A binder for this site on a cystatin-B-like protein from Pelobates must cover a chemically mixed surface, where aliphatic and aromatic side chains lie among glutamines, acidic residues and exposed backbone groups. Burying the nonpolar parts risks stripping water from polar neighbours that then need new partners. All structures and binding outcomes described here are computed predictions, not measurements.

Target sequence: MAHSRCNHGGLSCVQQADGIIQKLCYHVQSQVETQTGRQFELFCAVEYASQVVAGVNLFIKVYVGQEEFLHLRIYDRVTGPISLTSFQTGKVGTDPISYF

Starting design, an 84-residue minibinder: MSEEEILERREEELEKAIERLEKMEPELGKYSEEFEEAGGDLEKIMRLIDKMMKDLNSSKDIKEAIVAYIQALFQLENVKRELQ

Predicted structure:
Amino acid sequence: MAHSRCNHGGLSCVQQADGIIQKLCYHVQSQVETQTGRQFELFCAVEYASQVVAGVNLFIKVYVGQEEFLHLRIYDRVTGPISLTSFQTGKVGTDPISYF
Amino acid sequence: MSEEEILERREEELEKAIERLEKMEPELGKYSEEFEEAGGDLEKIMRLIDKMMKDLNSSKDIKEAIVAYIQALFQLENVKRELQ
Repeated sequence: MAHSRCNHGGLSCVQQADGIIQKLCYHVQSQVETQTGRQFELFCAVEYASQVVAGVNLFIKVYVGQEEFLHLRIYDRVTGPISLTSFQTGKVGTDPISYF
Repeated sequence: MSEEEILERREEELEKAIERLEKMEPELGKYSEEFEEAGGDLEKIMRLIDKMMKDLNSSKDIKEAIVAYIQALFQLENVKRELQ
């Protein structure tokens, strides 16, 4: 029996990233670089899950090279700018997207 | 759209992403044998992409093409998993 790829705790099923999600990641890339003291030559969204609130919380898995992934939490408002809520570093590809 | 049509579309998108990269940087052809040896192993493919990124003097356009390629790979892999 194949296991579901759906997350629990009010998150959507895992969805595959596209150009729209990638643009959101680029909007917050400089903030992640500043807070980590790193510069990423590759910042590629691969998957995400979402949570509907008064807007959308997006939990995005981002490949940054060298087998390292980040998980970003971005709040996308109905109106107004997106914001980076938090992120996790040092993840591997098999780490599931989860609420944080 | 049928499951077979969705799979074919994702494969075509991956092929287009590869062709775009090869036109932008013809020296990528030197990795073709390594990609064939990796088969469908996504982790091996990602390591090859890292090697290409290190070897290439990546312009913004090349980086965008690599991102599109990686996303096409994950999209295709997801469709294959859903068809099982």

The binder meets the target through its third and fourth helices. Every substitution is in the binder, and each variant is made from and compared with the working design, the best so far.

Arg47→Lys with Gln71→Phe is predicted to hurt binding severely. Arg47, in helix 3, forms a salt bridge with target Glu67, while Gln71, in helix 4, hydrogen-bonds to target Gln22 and the backbone of Ala45. Lysine keeps the charge, whereas phenylalanine cannot make those hydrogen bonds. The variant cannot be placed reliably, and the two effects are inseparable.

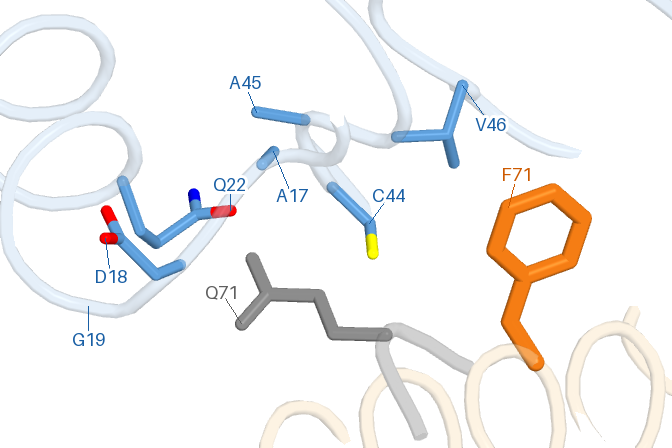
Gln71→Phe, laid onto the earlier pose near target Gln22 and Ala45, with the old side chain gray, the new one orange and target residues blue. The close-ups each come from a single predicted structure, whose polar contacts are dashed; the text goes by what most predictions agree on, which may be fewer bonds.

With Gln71→Tyr alone, predicted binding falls sharply. Again no reliable arrangement emerges. Tyrosine has a hydroxyl, but its bulky ring probably cannot reproduce the way the glutamine amide engages target Gln22 and Ala45.

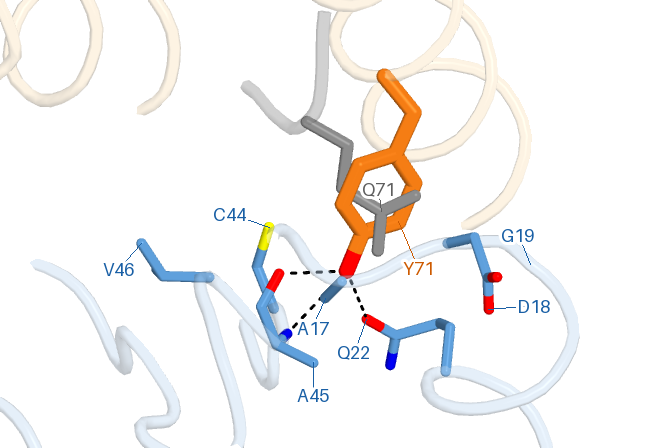
Gln71→Tyr near target Asp18, Gln22 and Ala45.

If Met53→Leu and Val67→Glu are made together, modelled binding goes down. In helix 3, residue 53 moves from target Glu41 to Leu42. In helix 4, Val67 lies against target Gln22 and Cys44; glutamate keeps Cys44, reaches Leu42 and hydrogen-bonds to Tyr26 and the Phe43 backbone. These bonds may not repay the partial burial of a charge, although leucine could also be responsible.

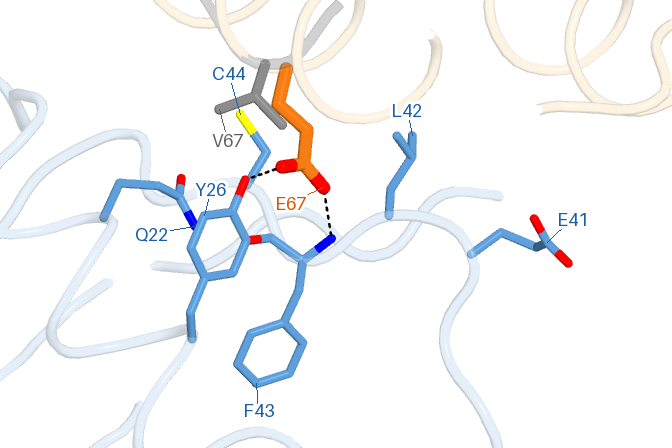
Val67→Glu near target Gln22, Tyr26, Phe43 and Cys44.

Met53→Val on its own is predicted to help binding. Valine leaves target Glu41 for Leu42, plausibly a better partner for a compact hydrocarbon side chain. Leucine made the same switch, which casts suspicion on the glutamate in the previous variant without proving its role. Val53 enters the working design.

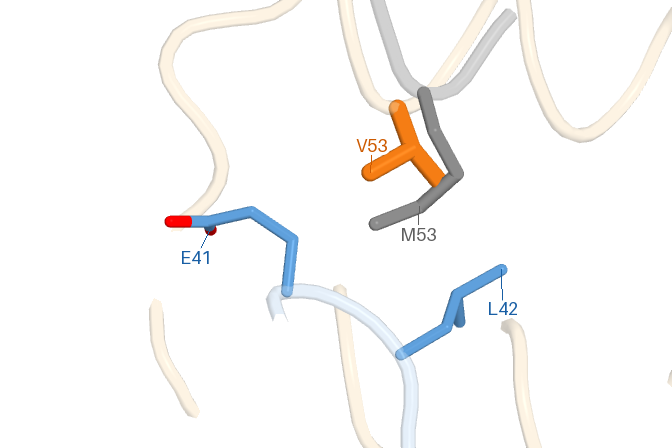
Met53→Val beside target Glu41 and Leu42.

With Ala72→Leu and Gln75→Asn, both in helix 4, computed binding goes up. Residue 72 has no steady target contact in either form. Gln75 rests on target Gln16 and hydrogen-bonds to the Ala17 backbone, whereas the shorter asparagine bonds to Gln16 itself. In helix 3, Met46 gains target Glu67 and Phe69, and Ile49 gains Tyr63, although binder Lys63 loses its salt bridge to target Glu41. The binder may be seated better, but neither substitution can be credited alone. Both are carried forward.

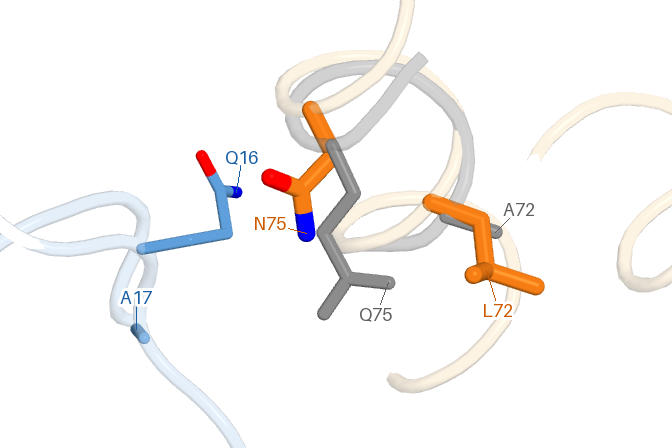
Gln75→Asn and Ala72→Leu, with target Gln16 and Ala17.

If Glu64→Gln and Gln71→Val are introduced in helix 4, predicted binding drops steeply. Glu64 has no steady partner, but valine removes the amide that bonds to target Gln22 and Ala45. As with the other replacements of Gln71, the complex is poorly defined, suggesting that the amide matters more than size alone.

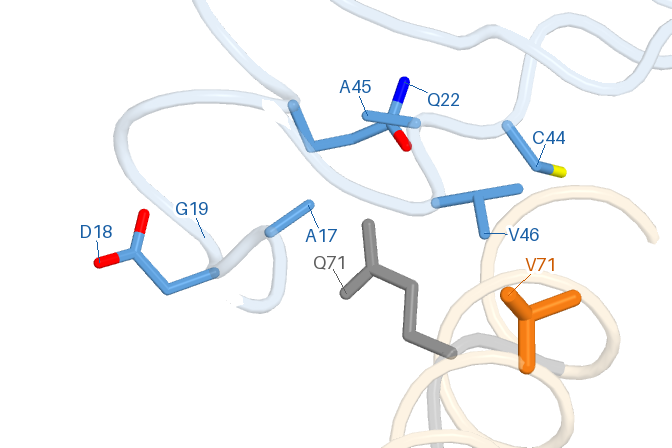
Gln71→Val near target Gln22, Cys44 and Ala45.

Lys63→Arg with Ala68→Pro seems to matter little for predicted binding. Both lie in helix 4, where Lys63 only grazes target Glu41, and neither new residue holds a contact. Binder Asn78 loses its hydrogen bond to target Glu47, and proline ordinarily strains a helix, yet no net cost appears. The pair is not retained.

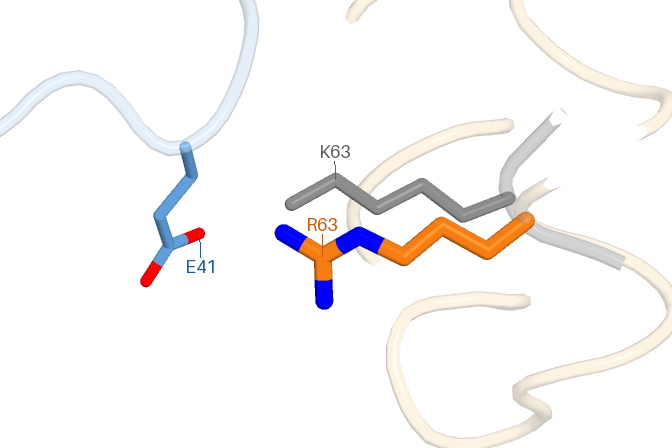
Lys63→Arg near target Glu41.

With Met46→Phe and Asp61→Ala, modelled binding stays about the same. Phenylalanine keeps target Tyr63 and Phe69 and exchanges Glu67 for Val46, while residue 61, in helix 4, has no steady contact. The binder shifts, with Ile49 replacing Ile70 against target Leu42. This patch apparently accommodates either hydrophobic side chain, and the working design is unchanged.

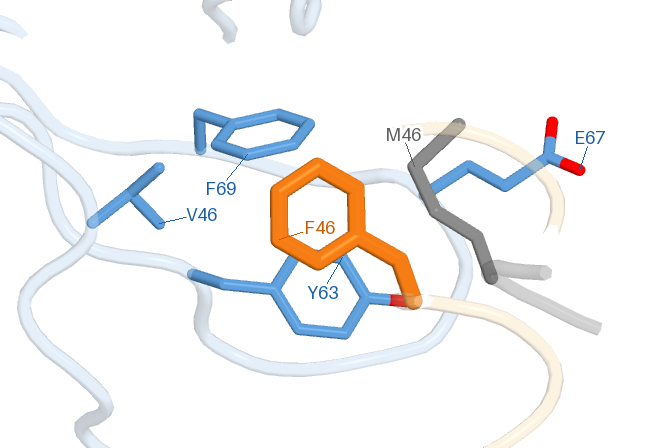
Met46→Phe among target Val46, Tyr63, Glu67 and Phe69.

If Val67→Ala is combined with Glu82→Lys, computed binding falls greatly. Alanine still touches target Cys44 but no longer reaches Gln22. Near the end of helix 4, lysine gives up the glancing contact of Glu82 with target His3 and Ser4. The recently gained contacts of Met46 and Ile49 also disappear. Thinner packing and charge reversal are both plausible causes.

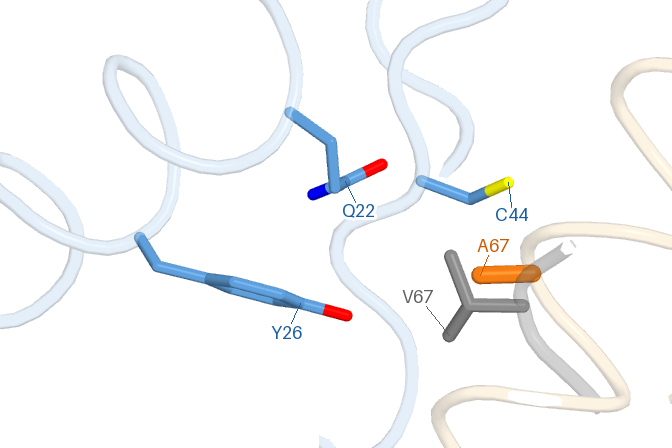
Val67→Ala near target Gln22, Tyr26 and Cys44.

Arg81→Thr is predicted to hurt binding. Arg81, late in helix 4, lies close to target Arg5, so removing its charge might be thought useful. Threonine makes no steady contact, however, and Met46 and Ile49 lose the same contacts again. Its poorer helix propensity could contribute, but the local contacts do not explain the result.

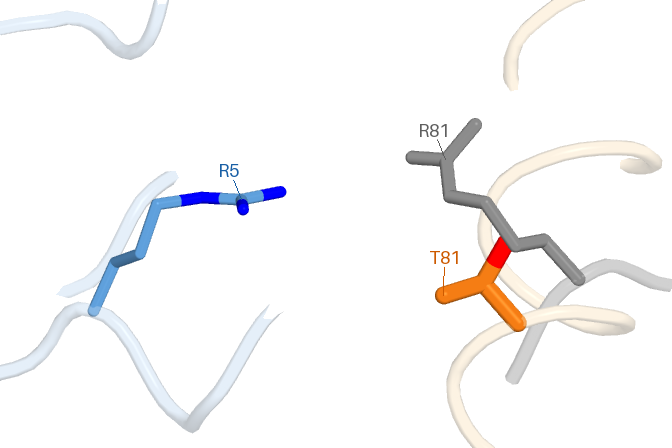
Arg81→Thr near target Arg5.

With Val79→Gln, predicted binding goes down. Neither side chain at this helix 4 position holds a target contact, yet Met46 again leaves target Glu67 and Phe69, and Ile49 leaves Tyr63. The effect is presumably indirect.

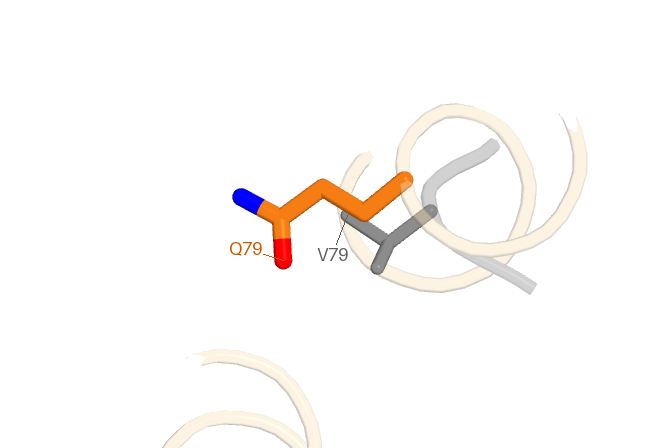
Val79→Gln, with no target residue close enough to be drawn.

If Glu64→Gln is made alone, modelled binding declines. Glutamine brushes target Tyr26 and binder Lys63 regains its salt bridge, but Ile49 and Phe74 both lose target Tyr63, which may outweigh those gains. The decline is milder than when Gln71→Val accompanied it, implicating that valine in the earlier, larger loss.

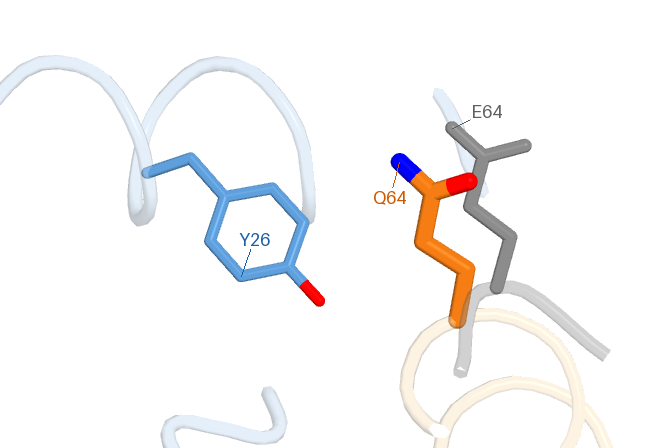
Glu64→Gln near target Tyr26.

Glu43→Asp with Lys63→Ile is predicted to hurt binding greatly. In helix 3, aspartate withdraws from the like charge of target Glu67, while isoleucine, like lysine, only skims target Glu41. Ile49 and Phe74 again part from target Tyr63. Both new residues are weaker helix formers, but the contacts alone hardly account for so large a loss.

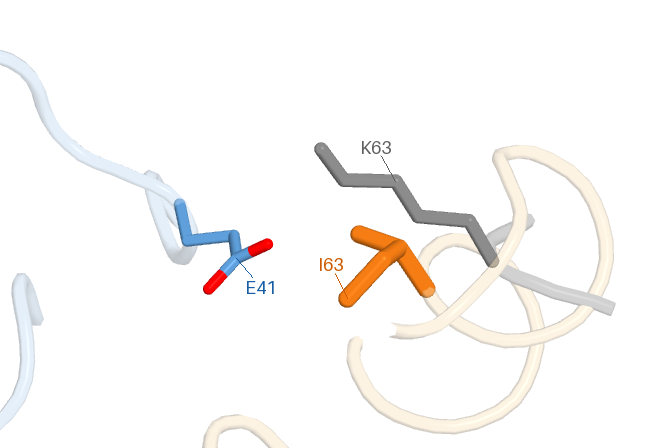
Lys63→Ile near target Glu41.

With Asp50→Thr and Phe74→Met, computed binding drops sharply. In helix 3, threonine preserves the hydrogen bonds of Asp50 to target Tyr63 and the Gln66 backbone. In helix 4, Phe74 lies against target Val46, Tyr63 and Phe69, whereas methionine retains only Val46; Met46 and Ile49 lose contacts too. Loss of aromatic packing is a likely cause, although removal of the aspartate charge may also count.

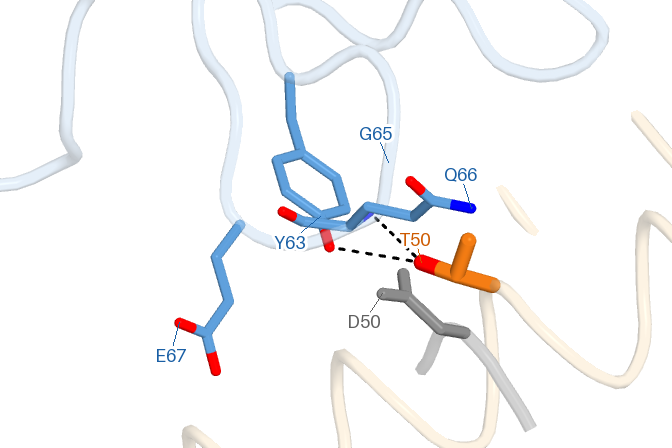
Asp50→Thr near target Tyr63, Gly65 and Gln66.

If Asp50→Ala and Arg81→Pro are made together, predicted binding falls steeply. Alanine cannot hydrogen-bond to target Tyr63 or Gln66 through its side chain, and proline may distort the end of helix 4 near target Arg5. No dependable complex is obtained, so the two remain confounded.

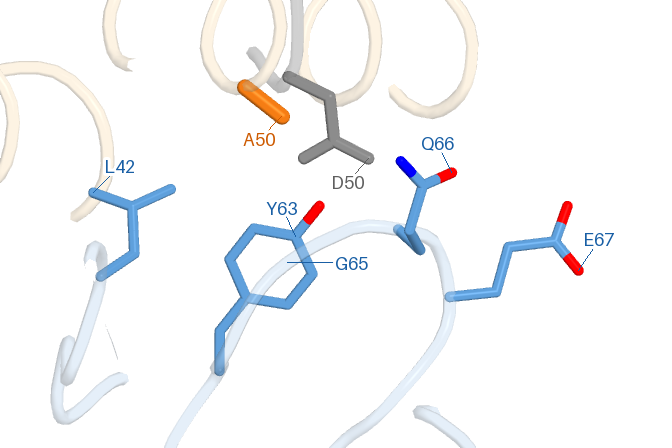
Asp50→Ala near target Tyr63, Gly65 and Gln66.

Asn75→Gln with Glu82→Lys is predicted to hurt binding severely. The restored glutamine lacks the asparagine's hydrogen bond to target Gln16 and only skirts Gln16, Ala17 and Asp18, while Lys82 again finds no partner. The binder shifts, and Ile70 loses target Leu42. This fits a preference for the shorter amide, but both variants containing Lys82 fare poorly, so the reversion cannot be singled out.

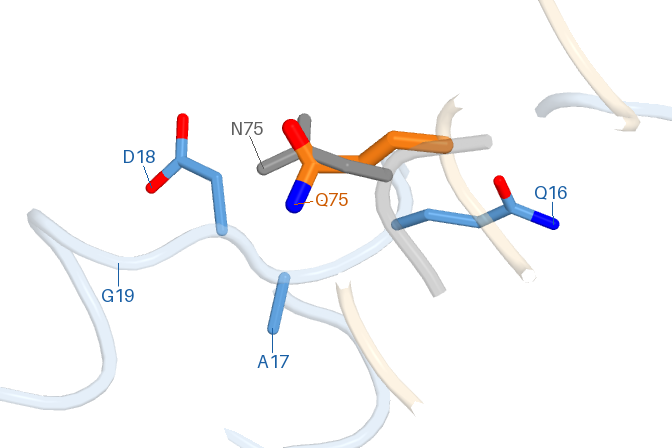
Asn75→Gln near target Gln16, Ala17 and Asp18, with the old binder laid onto the new pose.

With Asp50→Trp alone, modelled binding goes far down. Tryptophan lies against target Leu42, Gly65 and Gln66 but lacks the hydrogen bonds to Tyr63 and the Gln66 backbone. Ile49 and Phe74 lose target Tyr63, and Asn78 loses its bond to target Glu47. A large ring apparently cannot stand in for a small polar anchor beside this loop.

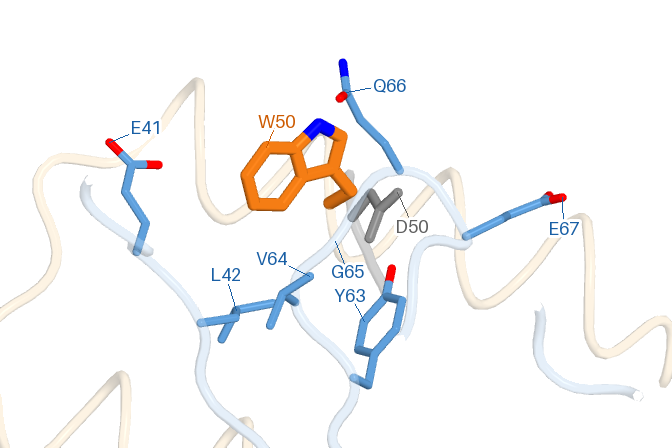
Asp50→Trp near target Leu42, Tyr63, Gly65 and Gln66.

The best design overall carries Met53→Val, Ala72→Leu and Gln75→Asn. It is predicted to bind far better than the starting design, with a confidently modelled interface, although Val53 no longer holds a steady target contact.

Final design: MSEEEILERREEELEKAIERLEKMEPELGKYSEEFEEAGGDLEKIMRLIDKMVKDLNSSKDIKEAIVAYIQLLFNLENVKRELQ

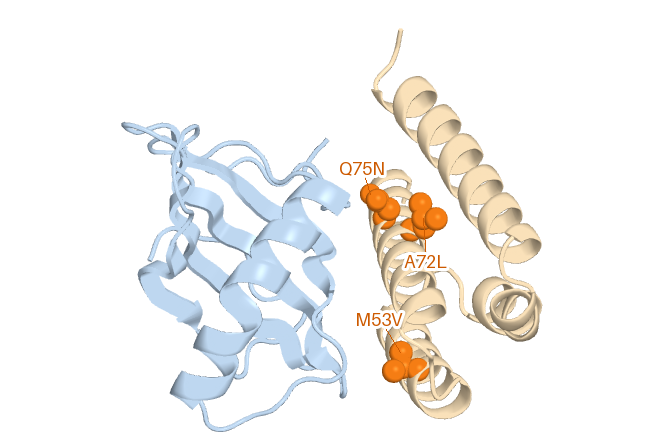
The whole final complex, with the target pale blue, the binder pale orange and the side chains that differ from the start as orange spheres.

The predictions favor hydrophobic packing bordered by closely fitted polar groups. The best-supported polar anchors are binder Gln71, whose amide serves target Gln22 and the Ala45 backbone, and Asp50, which engages target Tyr63 and the Gln66 backbone. Asn75 against target Gln16 is also favored, though never tested alone, and the Arg47 salt bridge to target Glu67 completes this border together with Asn78 at target Glu47.

For packing, the models favor an aromatic residue at binder position 74, methionine or phenylalanine at 46 and Ile49, gathered on the target patch formed by Val46, Tyr63 and Phe69. Binder Val67 and Ile70 cover target Cys44 with branched aliphatic side chains, and valine is preferred to methionine at 53. The predictions argue against rings or valine at 71 and tryptophan at 50 and, less certainly, against glutamate or alanine at 67 and lysine at 82. They also favor keeping binder Glu64, Val79 and Arg81, even though these make no steady attractive contact with the target.